# Mutating a minibinder against Cas5

The target was the CRISPR-associated protein Cas5.

Target sequence: MKVCIMEAFQFEIEGNWGHFKKPETNNNPLSHDIITKTALIGLVGAVLGIERTEMKGLFPVLSKDLLYSVKVVKPVKKISYGFISKEANNPTGKGSRKSFEFLKSPAFAIILSLYEEYAEKQSQKLFFEFKKSIFEECAIYTPILGWHNCPANLYYKSSGKIVGKGSDEFETNYFFSAKNHIPTPIDINGAFRVGFDRLPTYQNDDFWNCPDKYTDMIYLDSGQTLKVNGEYYVYEGMDISSHSIVEKCYMI

Starting binder: MAYTAEELFDALKGIEGLDTSGVRKVDDDDDDDDYANYIEFTDSKVLEVLLQLFVKFAGNRELSS

All structures and binding changes described here were predicted by computation, not measured.

## A58V

When it came to A58V, predicted binding stayed about where it was. In the binder's second helix, valine rested against target D216, which alanine had only grazed. A nonpolar group probably gains little beside a carboxylate, and the starting design remained the incumbent.

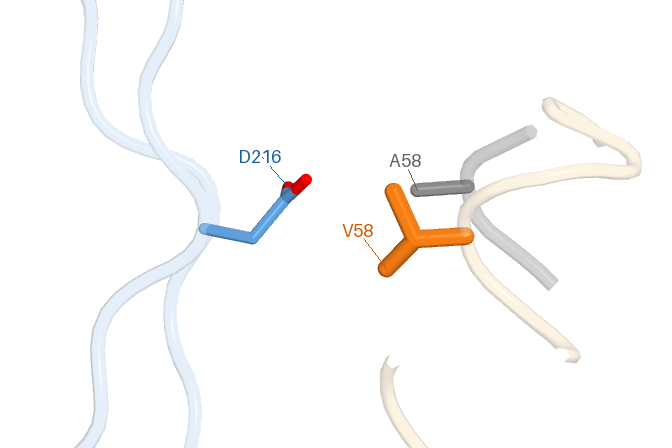
A58V beside target D216, with the old side chain gray, the new one orange and target residues blue. The close-ups each come from a single predicted structure, whose polar contacts are dashed; the text goes by what most predictions agree on, which may be fewer bonds.

## N37V

The N37V mutant performed better than the incumbent in the prediction and replaced it. Asparagine, in the binder's second strand, had made only glancing contacts, whereas valine settled against target V76 and K78. Its branched, nonpolar side chain favors strands and plausibly suited both V76 and the hydrocarbon stem of the lysine.

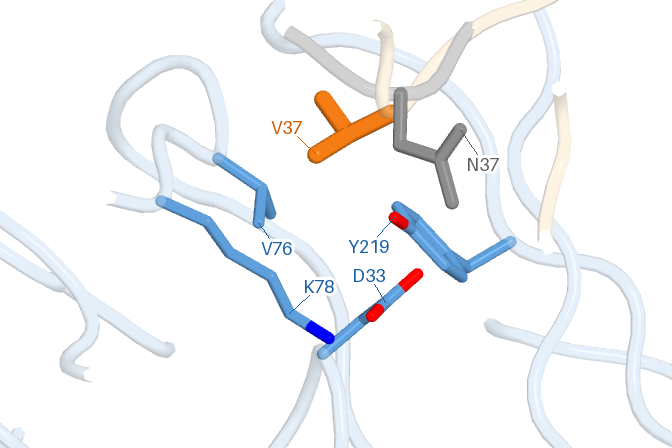
N37V with target D33, V76, K78 and Y219.

## F41V

With F41V engineered into the binder, the target was expected to find it a tighter partner, and the mutation was kept. Valine gave up phenylalanine's contacts with target I188, F192 and V194 but preserved the backbone hydrogen bond to F192. Elsewhere, binder S44 gained a hydrogen bond to the backbone of target I188, and binder D28 a salt bridge to target K77. The smaller residue may have let the interface settle differently.

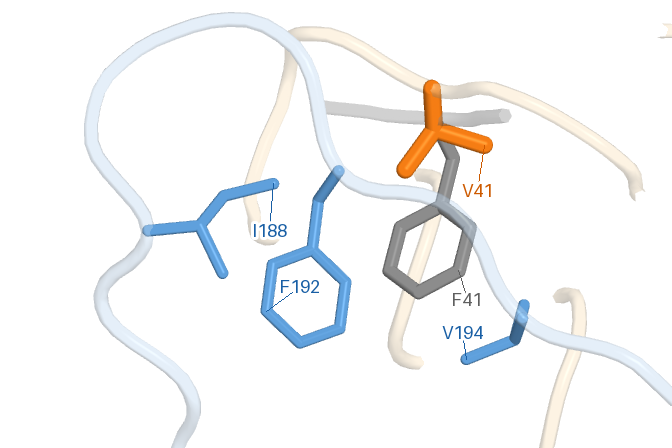
F41V with target I188, F192 and V194.

## Y38W, E40K, D43N and F54W

Together, Y38W, E40K, D43N and F54W were a large predicted loss for binding and were discarded. In the second strand, W38 lost tyrosine's hydrogen bond to target D221 and its packing against V76, V194 and Y219. Binder K40 replaced a salt bridge to target R193 with a like-charge approach. Binder N43 remained peripheral, and W54 kept most of phenylalanine's contacts. The strand changes looked the most damaging, though this mutant could not apportion blame.

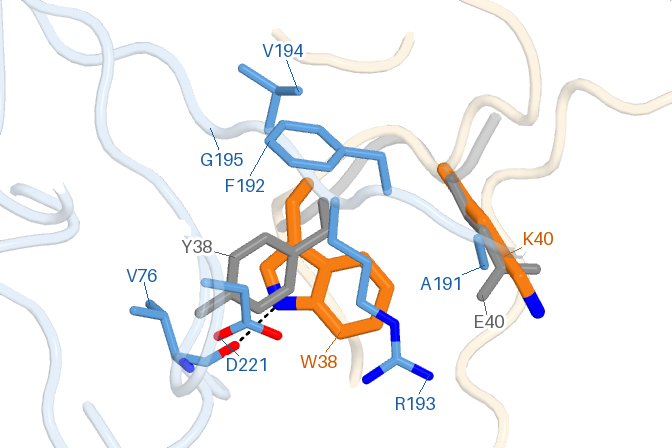
Y38W and E40K with target V76, R193, V194 and D221 among the surrounding residues.

## V41D

Owing to V41D, the modelled complex weakened sharply, and the incumbent stood. Valine had paired its backbone with target F192, but the mutant could not be placed reliably. Aspartate forms strands poorly, and its charge would probably be costly near the nonpolar target residues I188 and F192.

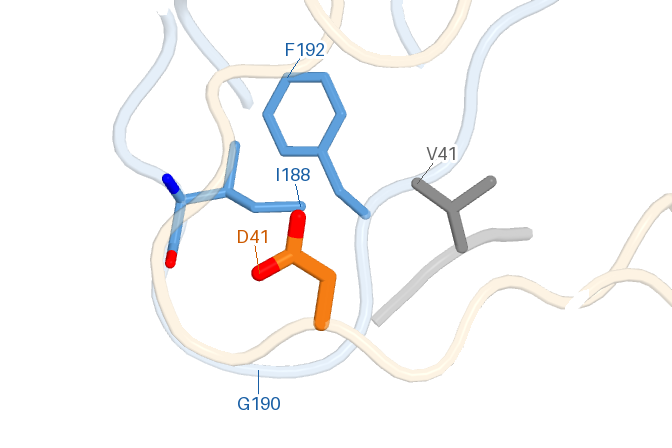
V41D, laid onto the earlier design's pose, with target I188, G190 and F192.

## Y3H, L8R, Y38R and I39V

With Y3H, L8R, Y38R and I39V, predicted binding became far worse, and none was retained. No dependable arrangement of the complex emerged. Previously, binder Y3 had touched target D216, L8 had lain against F196, Y38 had reached across V76, R193, V194, Y219 and D221, and I39 had paired with the backbone of V194. Arginine at either nonpolar contact could have been disruptive, but the effects were not separable.

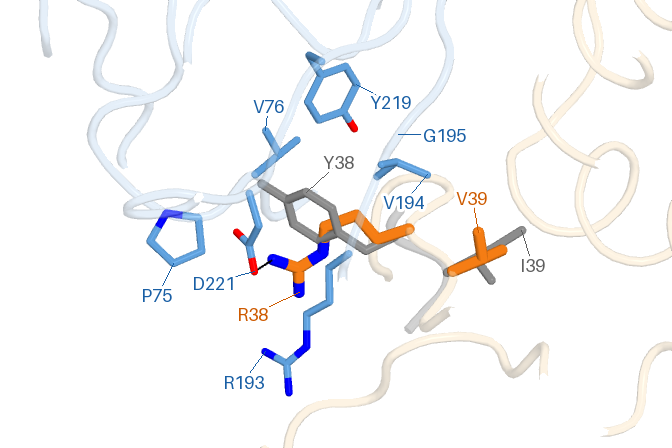
Y38R and I39V with target V76, R193, V194, Y219 and D221 among their neighbors.

## S44L

The S44L mutant was computed to perform worse than the incumbent and was dropped. At the start of the second helix, serine had hydrogen-bonded to the backbone of target I186 and I188. Leucine lay against target P183, T184 and P185 instead, while binder L47 lost its contacts with target I186, I188 and F192. The new packing apparently did not repay these losses.

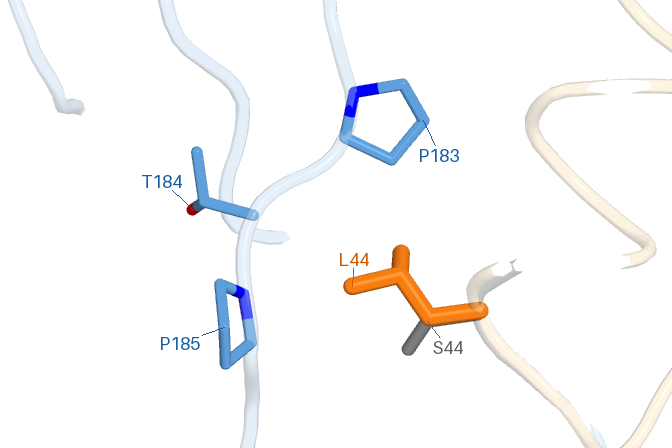
S44L, with the old binder laid onto the new pose, beside target P183, T184 and P185.

## D28Y, D34S, F54E and V55T

Given D28Y, D34S, F54E and V55T, the target was predicted to find the binder a much looser partner, so the set was rejected. The mutant's position on the target was uncertain. The two loop aspartates had formed salt bridges with target K77 and K104, while binder F54 and V55 had covered target A178, with F54 also reaching F196 and I218. Putting glutamate on that nonpolar patch was a plausible cause, though not an isolated one.

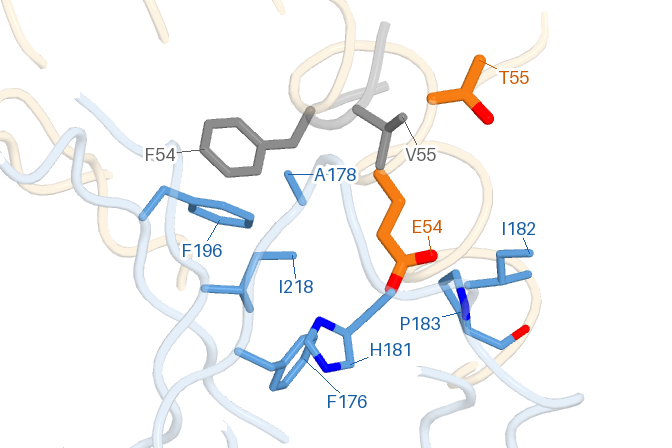
F54E and V55T, laid onto the earlier design's pose, near target A178, P183, F196 and I218.

## D28E

D28E was essentially binding-neutral in the model and was not adopted. The longer loop residue still touched target K77 but no longer formed a salt bridge with it, suggesting that this ion pair contributed little.

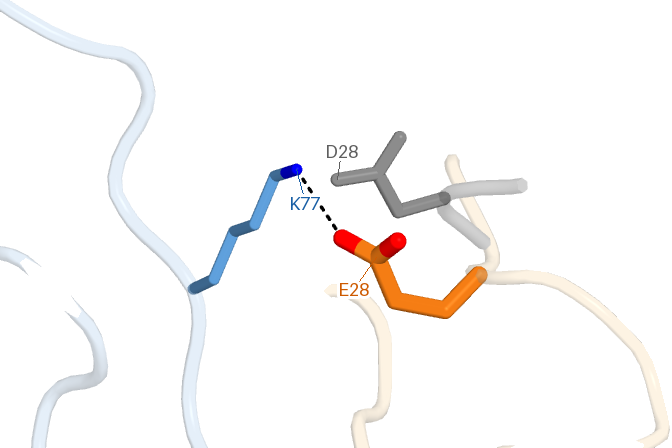
D28E beside target K77.

## Y35P and F54Y

Owing to Y35P and F54Y, the predicted complex strengthened, and this mutant became the incumbent. In the binder's loop, proline surrendered a backbone hydrogen bond to target K78 but added contact with I79. Binder Y54 preserved the ring's contacts, including target A178, F196 and I218, and added a hydrogen bond to the backbone of M217. Either a stiffer loop or the new hydroxyl could have helped.

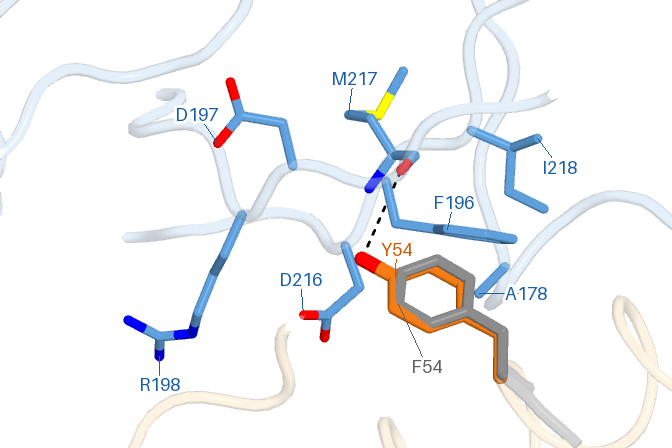
F54Y with target A178, F196, D216, M217 and I218 among the residues around it.

## E40K

When E40K was tested alone, predicted binding got worse, and glutamate was retained. Lysine still lay along target A191 and R193 but could not form the salt bridge to R193. Losing that attraction was the likely cost.

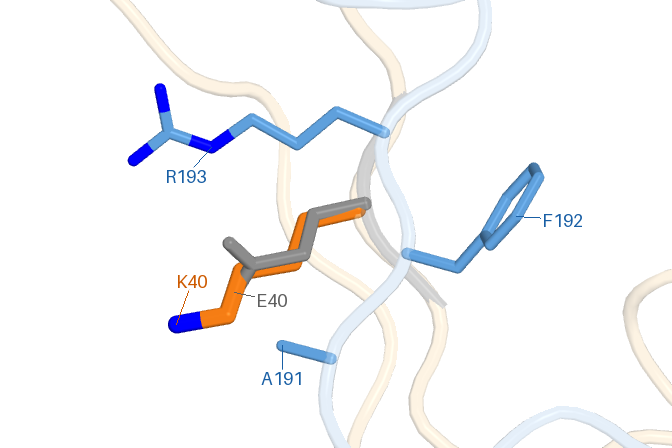
E40K with target A191, F192 and R193.

## D28S

The D28S mutant performed on a par with the incumbent in the prediction and was not kept. Aspartate had by then touched target K77 and paired with K104, whereas serine only brushed K77. Charge at this loop position appeared dispensable.

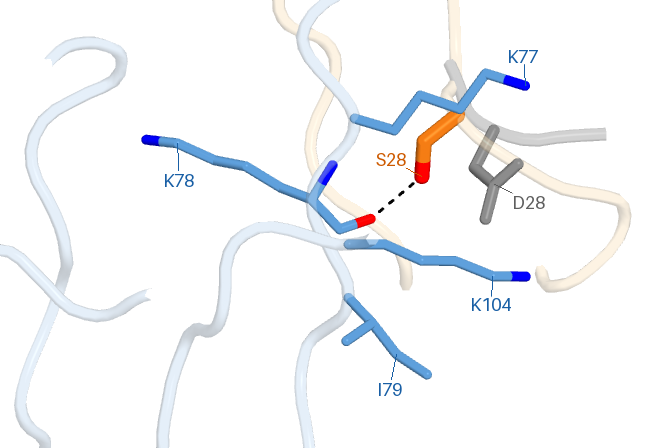
D28S with target K77, K78, I79 and K104.

## E40D

With E40D built in, the target was expected to find the binder a far looser partner, and the incumbent stayed. Aspartate kept the salt bridge to target R193 but lost contact with A191, which both glutamate and lysine had reached. Binder D34 and P35 also lost contacts with target I79 and E101, respectively. Length thus seemed to matter as well as charge, although the contacts did not fully explain so large a loss.

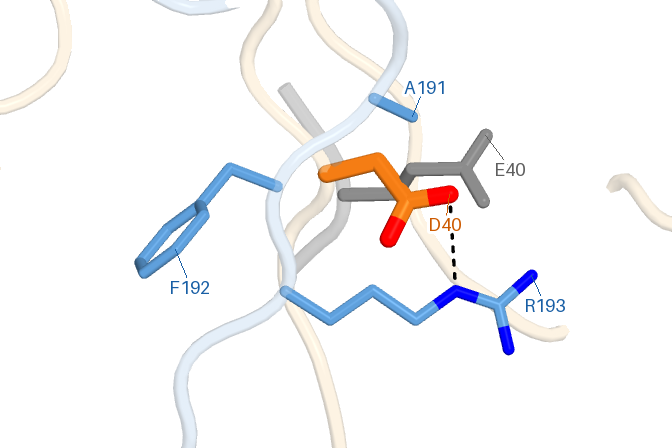
E40D with target A191, F192 and R193.

## E62D

E62D was about neutral for computed binding and was set aside. Near the end of the second helix, glutamate had skimmed target K179, while aspartate approached the like-charged D216. Any repulsion at this margin was apparently mild.

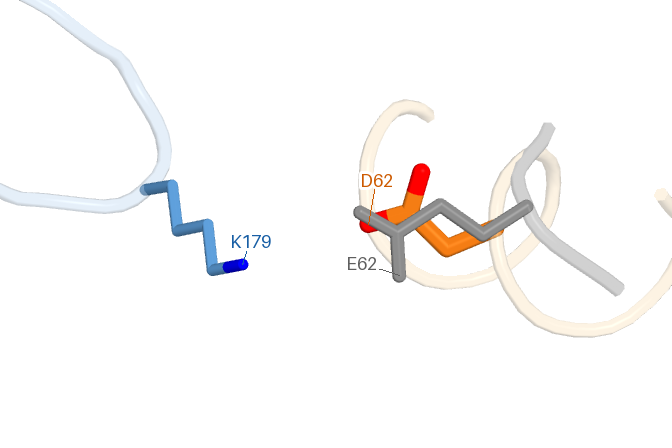
E62D near target K179.

## S44D

After S44D, the modelled complex held much as before, and serine stayed. Aspartate kept a hydrogen bond to the backbone of target I188 despite lying near the negative D187. Since leucine had fared worse, a small polar residue seemed to suit this site.

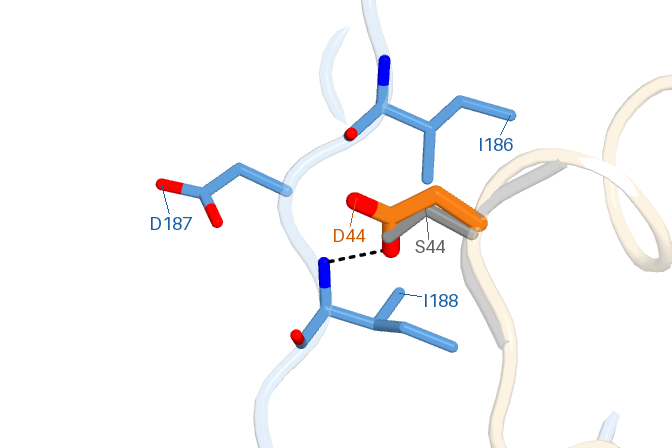
S44D with target I186, D187 and I188.

## E48L, F57L, A58V and E62D

With E48L, F57L, A58V and E62D, predicted binding got better, and all four were carried forward. In the second helix, L48 left glutamate's contact with target I186 for the nonpolar rings of P183 and P185. Binder position 57 made no steady target contact either way, while V58 and D62 lay by target D216. A58V and E62D had each been neutral in earlier designs, making L48 a plausible but unproven contributor. The gain came despite binder Y54 losing its hydrogen bond to target M217.

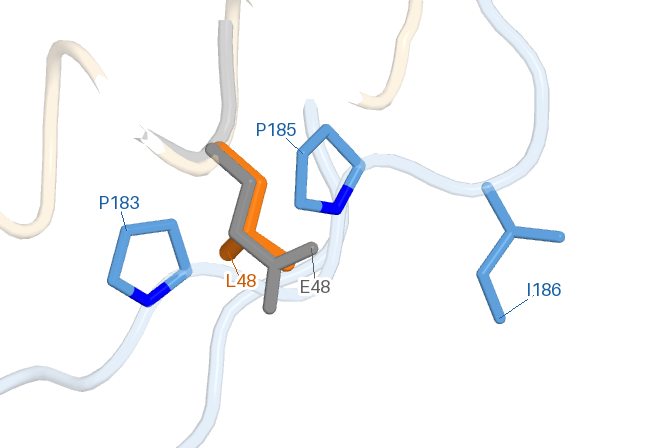
E48L with target P183, P185 and I186.

## What the target wants from a binder

The last mutant was the best overall, with far better predicted binding than the start. It carried Y35P, N37V, F41V, E48L, F54Y, F57L, A58V and E62D.

Final binder: MAYTAEELFDALKGIEGLDTSGVRKVDDDDDDDDPAVYIEVTDSKVLLVLLQLYVKLVGNRDLSS

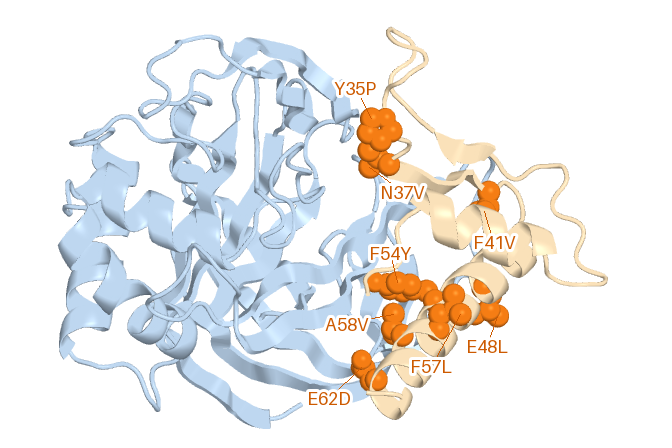
The final complex, with the target pale blue, the binder pale orange and the side chains that differ from the start as orange spheres.

The predictions favored a binder strand paired, through positions 39 and 41, with the backbone of target V194 and F192. Along it, valine suited positions 37 and 41, and glutamate at 40 supplied both reach to target A191 and a charge opposite to R193. Binder Y38 bridged target V76, Y219 and D221, and was replaced only in combinations that fared poorly.

They also favored a largely nonpolar helix face, with binder L47, L48, L50, L51, Y54 and V55 covering target A178, P183, P185, I188, F192, F196 and I218. Position 54 accommodated phenylalanine or tyrosine, and position 44 a small polar residue, while 28, 58 and 62 tolerated the single changes tried. The predictions argued against aspartate at 41, a shorter or positive side chain at 40, leucine at 44 and, less certainly, new charges within the nonpolar contacts.